A minibinder against a Rhizobium response regulator receiver domain

The target was the receiver domain of a response regulator protein from Rhizobium. Its binding site lay along one helix and the neighbouring loops, where exposed nonpolar side chains sat among acidic ones. All structures and changes in binding described here came from computation, and none was observed in an experiment.

Target sequence: MSEVAKLDGKKILIVEDEFFLAVDTAQSLEDAGAHVLGPCGNKDEALRILAEHSPSAALLDINLGDGSDFTVAEALAVRGIPFVFMTGYDLELIPPQFAGVARLQKPMRLRQIVDALETII

Starting binder, 89 residues: MSLEEEVKREVGELKNPEAIEFLVQLAKKTVKLFKLKPGDKPEDVAEEGIRRAKGEKGYKRNPELRRYFQDPKKYEEFKDFIVRVLKRQ

Folding the sequences together gives this model.
Amino acid sequence: MSEVAKLDGKKILIVEDEFFLAVDTAQSLEDAGAHVLGPCGNKDEALRILAEHSPSAALLDINLGDGSDFTVAEALAVRGIPFVFMTGYDLELIPPQFAGVARLQKPMRLRQIVDALETII
Amino acid sequence: MSLEEEVKREVGELKNPEAIEFLVQLAKKTVKLFKLKPGDKPEDVAEEGIRRAKGEKGYKRNPELRRYFQDPKKYEEFKDFIVRVLKRQ
């Protein structure tokens, strides 16, 4: 019944350039027991965090403000860190190498986020 | 007094409810996201919160908010307000 502790002890990286949404998402994951890395709003910050930490999983926005750039997704994949894409309503081209990666369409509910993360961890 | 009421008092010269609500959210999110640790400079934290909020569509589309933060005196007053809130948590 309670979602508390479903992500207990898990480190989750959030990469999302919409500040208010990123903070709300981080709060929701912390309420579920996660330790949030970031949230960060750009690829350079995300890569800096990955150089210093090993997240259990990541939530990654496909659109980080300057078009489709899959550098962070590639870095996660190389490190063996599972992740979920966050997508808008518009059609978004995802490279075939990430075709199997789960996608959550905004606006997202906490249950959807927790379930997706729990599945891939 | 709630943080929302404090923000409204601090920025009482603004009349646009959307601008006021934006500044309420800015303050709430900054305080929630940035937990001060020993050695942190509260002014840097407040500046980062404001910087991130300027990326929001609600800011970019609101000329009253842009004018508010273009006034160096108003910017510093709001930043100092955020610093005070950060220090008492």

At the start, the binder's second helix lay across the target's Phe19, Phe20 and Val23, while binder Lys29 and Arg52 formed salt bridges with target Asp24 and Glu45, respectively. A script chose the replacements, making each variant from the running best.

Replacing Arg52 with His, in the binder's third helix, gave a poorer predicted binder. The arginine had rested against target Phe19, hydrogen-bonded to the backbone of Pro39 and paired with Glu45. Histidine is shorter and mostly uncharged, so it probably could not span these partners, although the variant could not be placed reliably on the target.

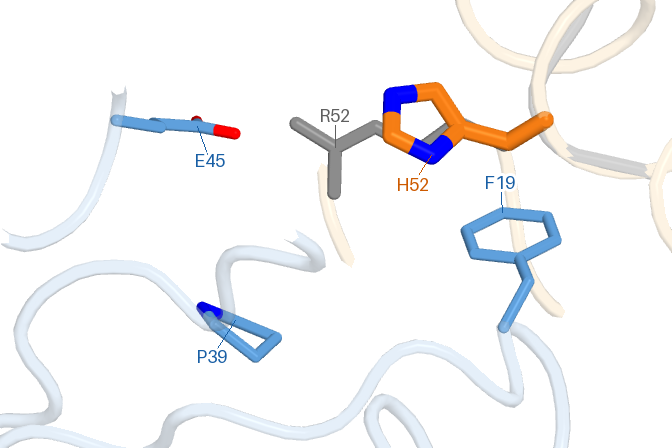
Binder Arg52 to His, overlaid on the earlier pose near target Phe19, Pro39 and Glu45, with the old side chain gray, the new one orange and target residues blue. Dashes in these pictures mark polar contacts in a single prediction; some don't hold up in repeat predictions, and the text doesn't count them.

A variant combining Phe22 to Pro, Lys29 to Leu and Lys32 to Ile, all in the second helix, ranked far worse. Phe22 had touched target Phe20, Lys29 had paired with Asp24, and Lys32 had lain against Val23 and Gln27. No dependable binding mode emerged. Proline can disrupt a helix and leucine cannot form a salt bridge, so either might have contributed.

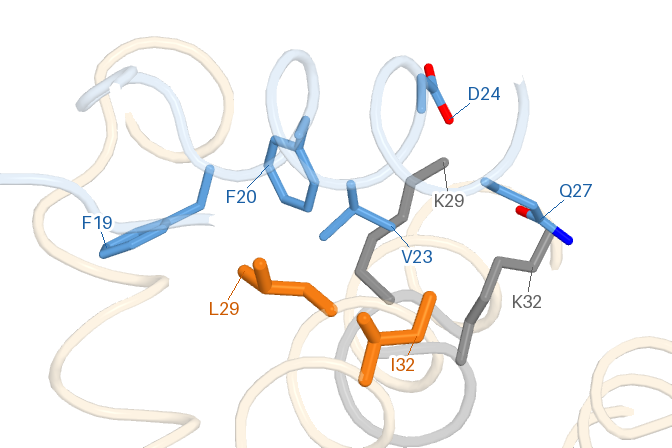
Binder Lys29 to Leu and Lys32 to Ile beside target Phe19, Phe20, Val23, Asp24 and Gln27.

Together, Leu26 to Phe, Ala53 to Arg and Glu56 to Asn were predicted to destabilize the complex greatly. In a binder loop, Glu56 had hydrogen-bonded to the backbone of target Phe19 and Phe20. Leu26 and Ala53 had only grazed this aromatic patch, and larger residues may have crowded it, but the variant's position was too uncertain to tell.

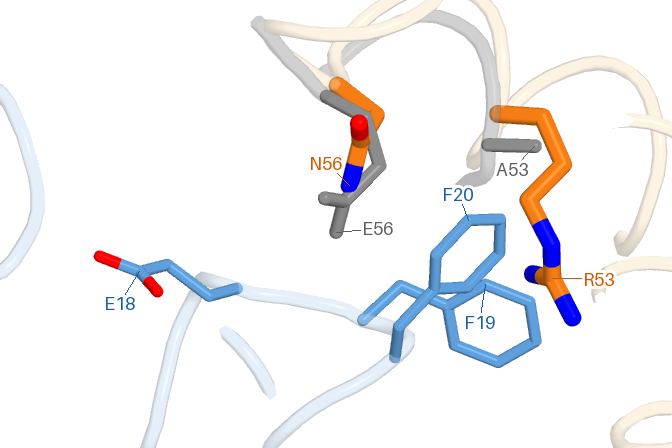
Binder Glu56 to Asn and Ala53 to Arg, overlaid on the earlier pose near target Glu18, Phe19 and Phe20.

With Lys29 to His, Leu33 to Phe and Glu56 to Asn, the design came out ahead in the prediction and became the running best. His29 exchanged the salt bridge for hydrogen bonds to target Asp24 and the Phe20 backbone. Phe33 covered Phe19, Val23 and Pro39, as leucine had, but with a broader nonpolar face. Asn56 kept the bond to the Phe19 backbone and touched Glu18, which also gained a hydrogen bond from the backbone of binder Lys57. No single replacement could take the credit, but Asn56 was evidently tolerable in this company.

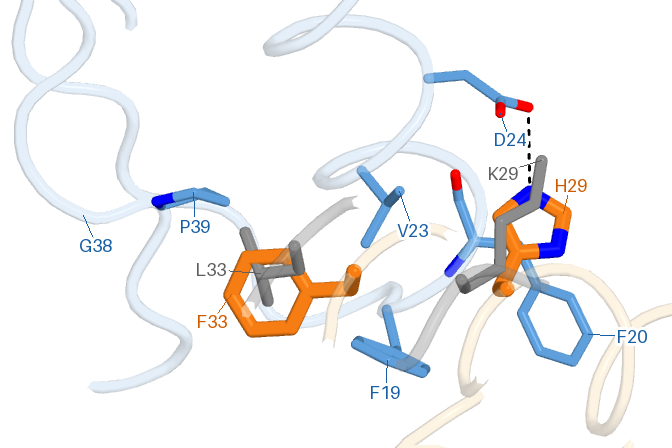
Binder Lys29 to His and Leu33 to Phe against target Phe19, Phe20, Val23, Asp24 and Pro39.

The combination of Thr30 to Arg, Phe34 to Tyr and Lys57 to Gly fell far behind in the prediction and left the binding mode unresolved. Thr30 and Phe34 had been at the fringe of target Phe19, where added bulk and polarity may have fitted badly. Glycine could in principle keep the backbone bond to Glu18, but might have loosened the binder's fourth helix.

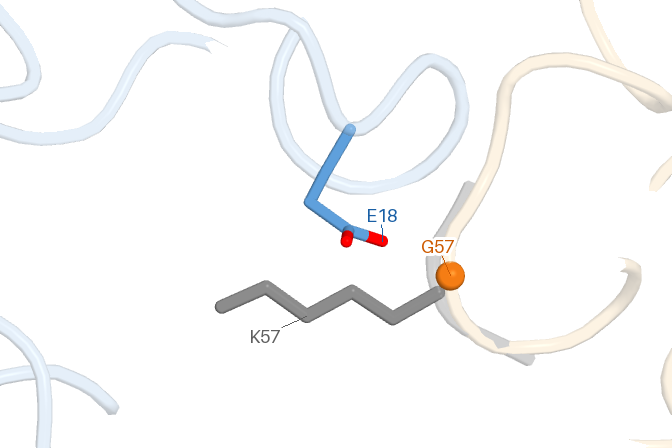
Binder Lys57 to Gly, overlaid on the earlier pose near target Glu18.

Phe22 to Pro, Phe33 to Lys and Lys57 to Ser made a much poorer predicted binder, with no trustworthy placement. The binder gave up the rings that had met target Phe20 and the Phe19, Val23 and Pro39 surface. A charge facing that nonpolar surface and a proline in the contacting helix were both plausible causes.

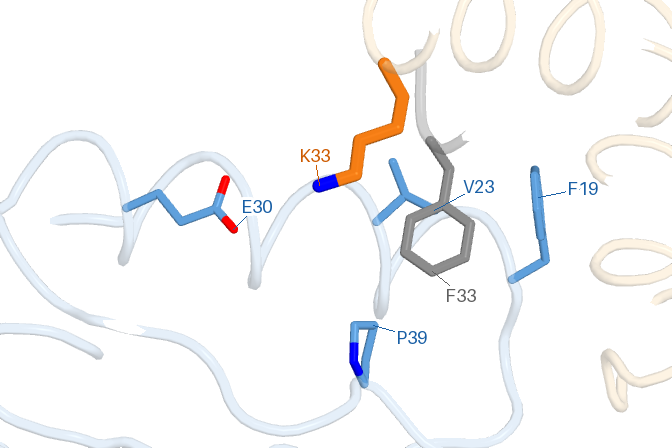
Binder Phe33 to Lys near target Phe19, Val23, Glu30 and Pro39.

The variant carrying Phe33 to Met, Arg52 to Leu and Asn56 to Trp ranked far worse. All three original residues had engaged target Phe19, Asn56 through a hydrogen bond to its backbone. The new arrangement was uncertain, but nonpolar character alone was apparently insufficient there, and shape and polar groups probably mattered too.

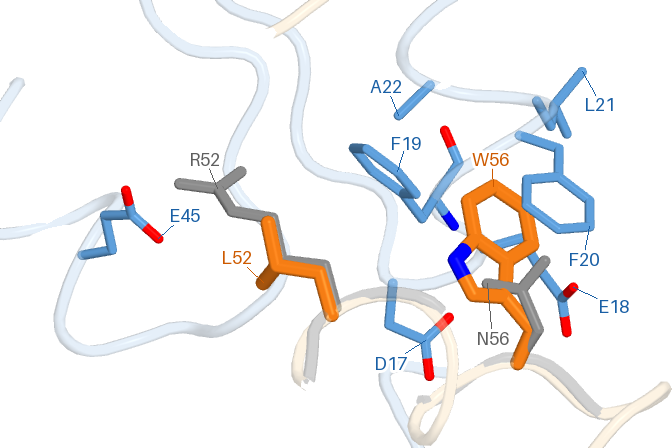
Binder Asn56 to Trp and Arg52 to Leu, overlaid on the earlier pose near target Glu18, Phe19, Phe20 and Glu45.

Glu13 to Ser, Pro42 to Ala and Arg61 to Glu were jointly predicted to stabilize the complex, and all were carried forward. None of these positions, in a loop and the third and fourth helices, held a steady contact with the target before or after. Binder Arg52 regained its hydrogen bond to the target's Pro39 backbone. An indirect effect on the binder's fold was possible, but the contacts did not reveal how it arose.

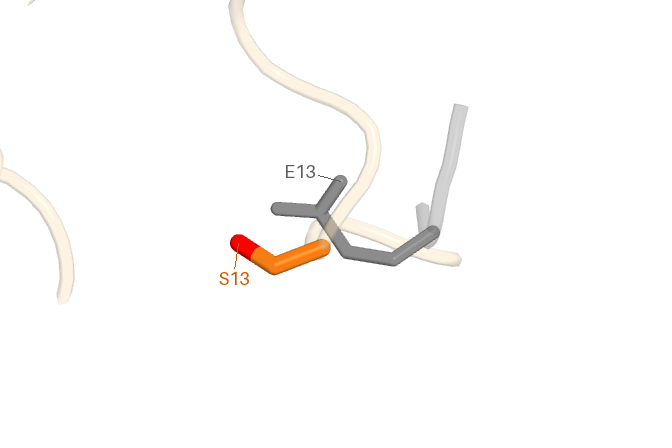
Binder Glu13 to Ser, with no target residue near enough to be drawn.

Introducing Phe22 to Leu, His29 to Ile and Lys57 to His put the design far behind in the prediction. Phe22 and His29 had both lain against target Phe20, and His29 had hydrogen-bonded to its backbone and to Asp24. Isoleucine could supply neither bond, a possible reason that no convincing complex was found, though it was not tested alone.

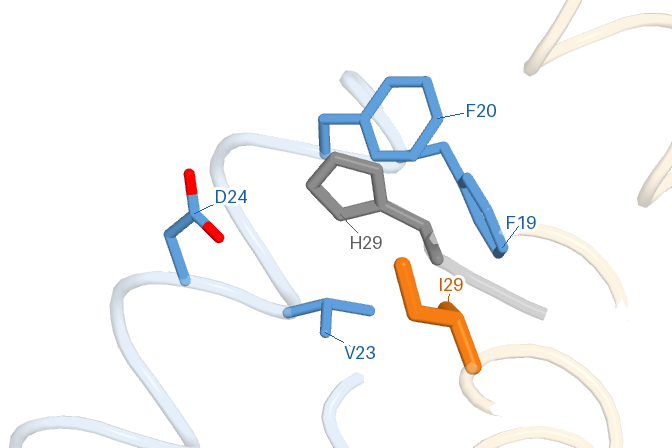
Binder His29 to Ile beside target Phe19, Phe20, Val23 and Asp24.

On its own, Phe33 to His was predicted to destabilize the complex severely. The phenyl ring had sat against target Val23 and Pro39, and with histidine the binder found no well-defined position. Since both side chains are flat rings, the result suggested that this surface needed a nonpolar partner and suited a smaller, polar ring poorly.

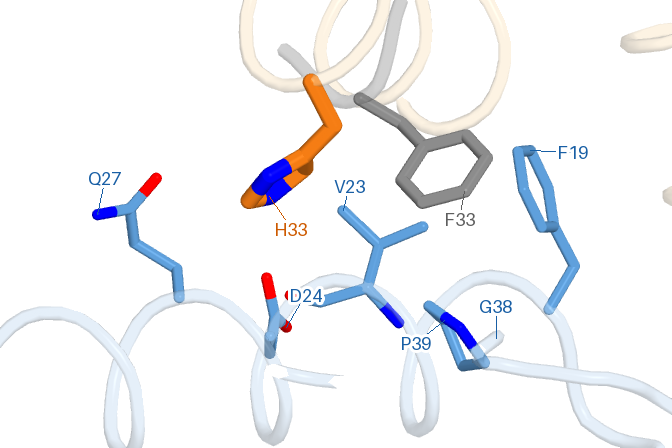
Binder Phe33 to His, overlaid on the earlier pose near target Phe19, Val23 and Pro39.

A much poorer predicted binder resulted from Phe34 to Leu, Arg51 to Lys and Ala53 to Lys. Phe34 had leaned on target Phe19, Ala53 had skimmed Phe19 and Phe20, and Arg51 had made no lasting contact. The variant's placement was unreliable, but as with arginine earlier, a long charged residue at position 53 may have lacked room.

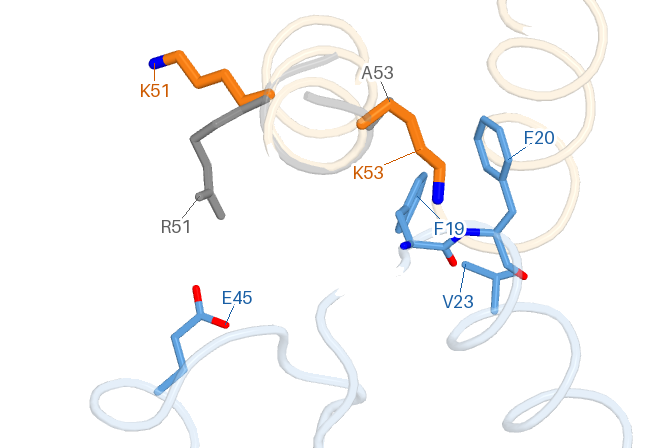
Binder Ala53 to Lys and Arg51 to Lys, overlaid on the earlier pose near target Phe19, Phe20, Val23 and Glu45.

Phe33 to Ile, Asn56 to Ser and Lys60 to Arg together ranked far worse, without a credible bound arrangement. Lys60 had no steady contact to lose. Branched isoleucine may have covered target Val23 and Pro39 less well than the ring, and serine may have been too short to reach the Phe19 backbone.

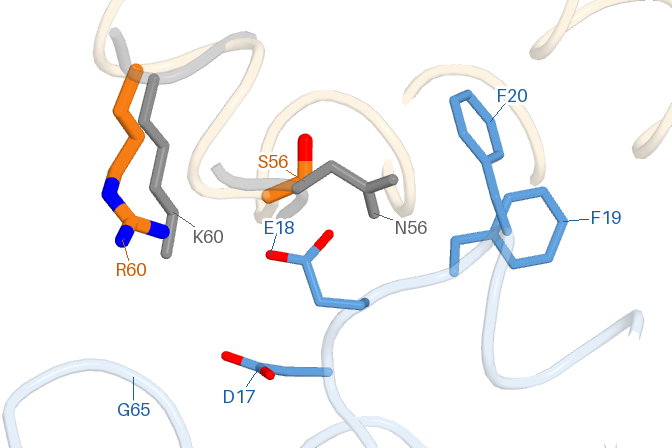
Binder Asn56 to Ser and Lys60 to Arg, overlaid on the earlier pose near target Glu18, Phe19 and Phe20.

The single replacement Asp40 to Lys, in the loop after the second helix, gave a far better predicted binder and the new running best. Neither residue touched the target steadily. Nearby, however, binder Leu36 settled against target Ala26 and Glu30, and Lys37 hydrogen-bonded to the Gly38 backbone, while Lys32 lost contact with Gln27. Reversing the charge may have eased repulsion from the acidic target and let this end of the helix approach.

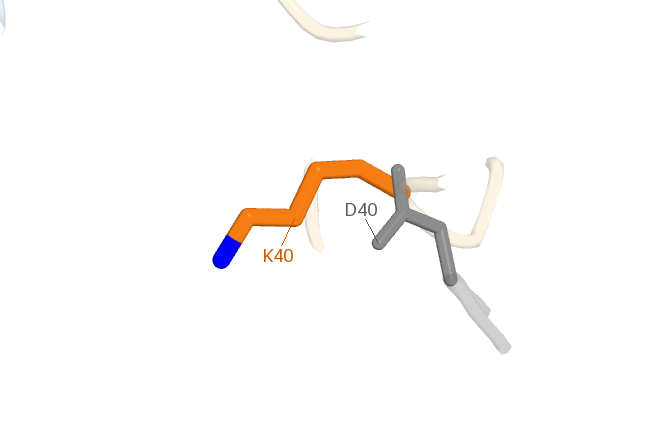
Binder Asp40 to Lys, with the old binder overlaid on the new pose and no target residue near enough to be drawn.

With Leu36 to Tyr, Lys37 to Asn and Lys57 to Tyr, the design came out behind in the prediction. Tyr36 added contact with target Pro39 and a hydrogen bond to the Gln27 backbone, Asn37 kept the Gly38 bond, and Tyr57 made no steady contact. Binder Lys40 paired with target Glu45, and Asn56 touched Phe20. However, Lys32 lost a salt bridge to Asp24 and Asn56 its bond to the Phe19 backbone. These losses, or the removal of two positive charges, may have outweighed the gains.

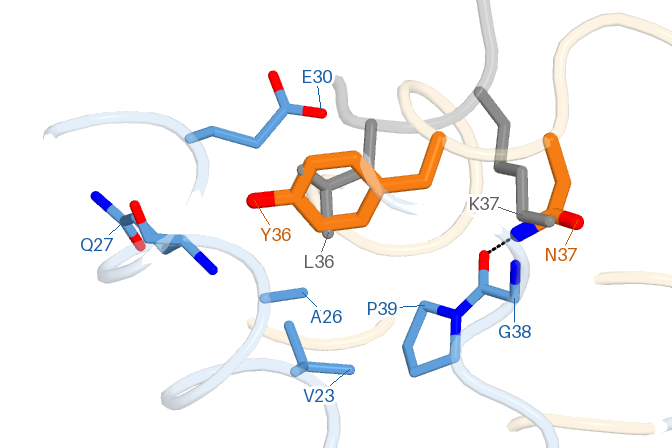
Binder Leu36 to Tyr and Lys37 to Asn near target Ala26, Gln27, Glu30, Gly38 and Pro39.

Lys37 to His left the ranking about level, and the running best was retained. Histidine preserved the hydrogen bond to the target's Gly38 backbone, although binder Leu36 slipped off Ala26. That bond apparently did not require lysine.

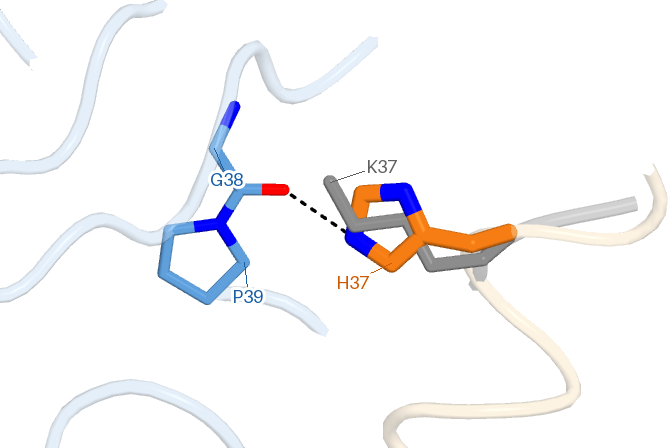
Binder Lys37 to His beside target Gly38 and Pro39.

Gln25 to Leu, His29 to Lys and Asn56 to Glu made little difference to predicted binding and were not kept. Leu25 touched target Phe20 as glutamine had. The restored Lys29 paired with Asp24, Glu56 hydrogen-bonded to the backbone of Phe19 and Phe20, and binder Ala53 drew closer to Phe20. Positions 29 and 56 thus seemed to accept alternative ways of meeting the same polar partners.

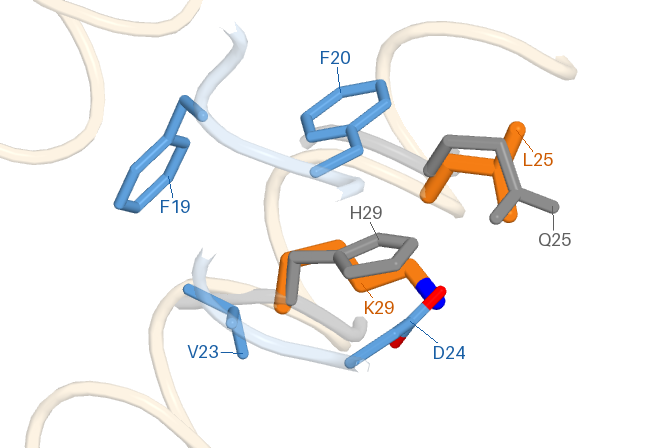
Binder His29 to Lys and Gln25 to Leu against target Phe19, Phe20, Val23 and Asp24.

Leu26 to Phe, Phe33 to Gln and Arg52 to Tyr ranked far worse as a set, and the binding mode became uncertain. Leu26 had touched target Phe20, and Phe33 had covered Phe19, Val23 and Pro39. Arg52 had lain against Phe19 and Cys40 while hydrogen-bonding to the backbone of Glu16 and Pro39. Tyrosine was unlikely to reproduce those bonds, and glutamine again put a polar group at position 33.

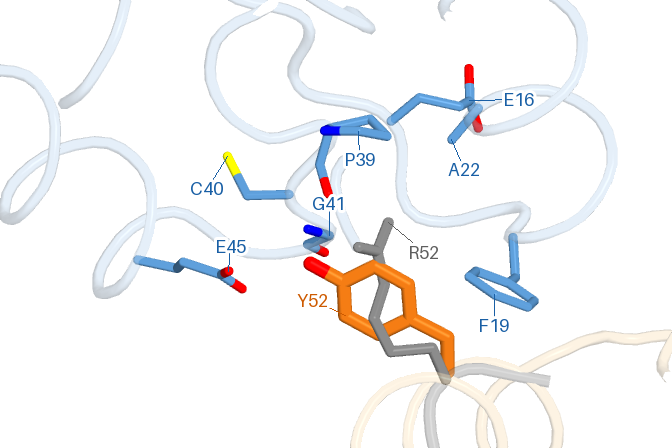
Binder Arg52 to Tyr, overlaid on the earlier pose near target Glu16, Phe19, Pro39, Cys40 and Glu45.

Ala53 to Gly left predicted binding essentially unchanged and was not adopted. Alanine had brushed target Phe19 and Phe20, whereas glycine brushed only Phe19, against which binder Leu26 now also rested. The methyl group appeared dispensable, consistent with a position where a small residue sufficed.

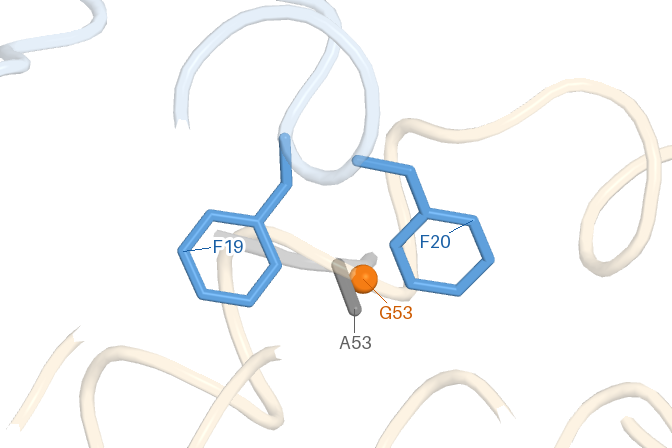
Binder Ala53 to Gly near target Phe19 and Phe20.

The best design overall was the one produced by Asp40 to Lys, which also carried Ser13, His29, Phe33, Ala42, Asn56 and Glu61. It ranked far better than the start, and its interface was predicted with confidence.

Final sequence: MSLEEEVKREVGSLKNPEAIEFLVQLAKHTVKFFKLKPGKKAEDVAEEGIRRAKGNKGYKENPELRRYFQDPKKYEEFKDFIVRVLKRQ

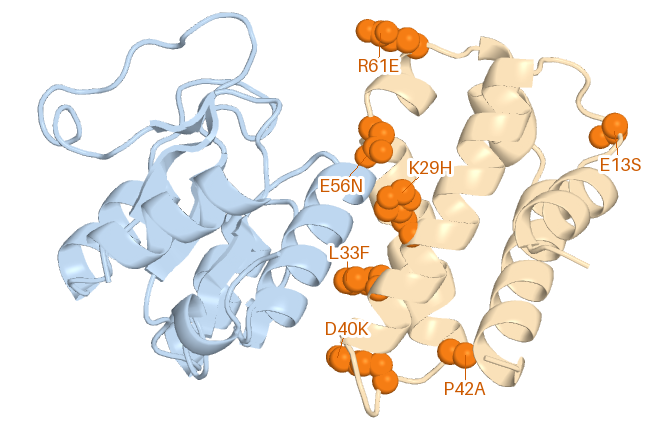
The final complex, with the target pale blue, the binder pale orange and side chains that differ from the start shown as orange spheres.

For this target, the predictions favored close nonpolar cover bordered by hydrogen bonds. Binder Phe22, Gln25 and Leu26 surrounded target Phe20, Phe33 covered Phe19, Val23 and Pro39, and Leu36 extended the interface to Ala26 and Glu30. Target Asp24 was suited by histidine or lysine at binder position 29, supported by Lys32. The target's exposed backbone was best served by arginine at 52, asparagine or glutamate at 56, and lysine or histidine at 37. Lysine was strongly favored over aspartate at 40, despite making no steady contact.

The clearest things to avoid, each isolated by a single replacement, were histidine at 33 or 52 and aspartate at 40. Proline at 22, large residues at 26 or 53, and nonpolar residues at 29 were also disfavored in the predictions, but only in combinations, so their individual costs remained uncertain.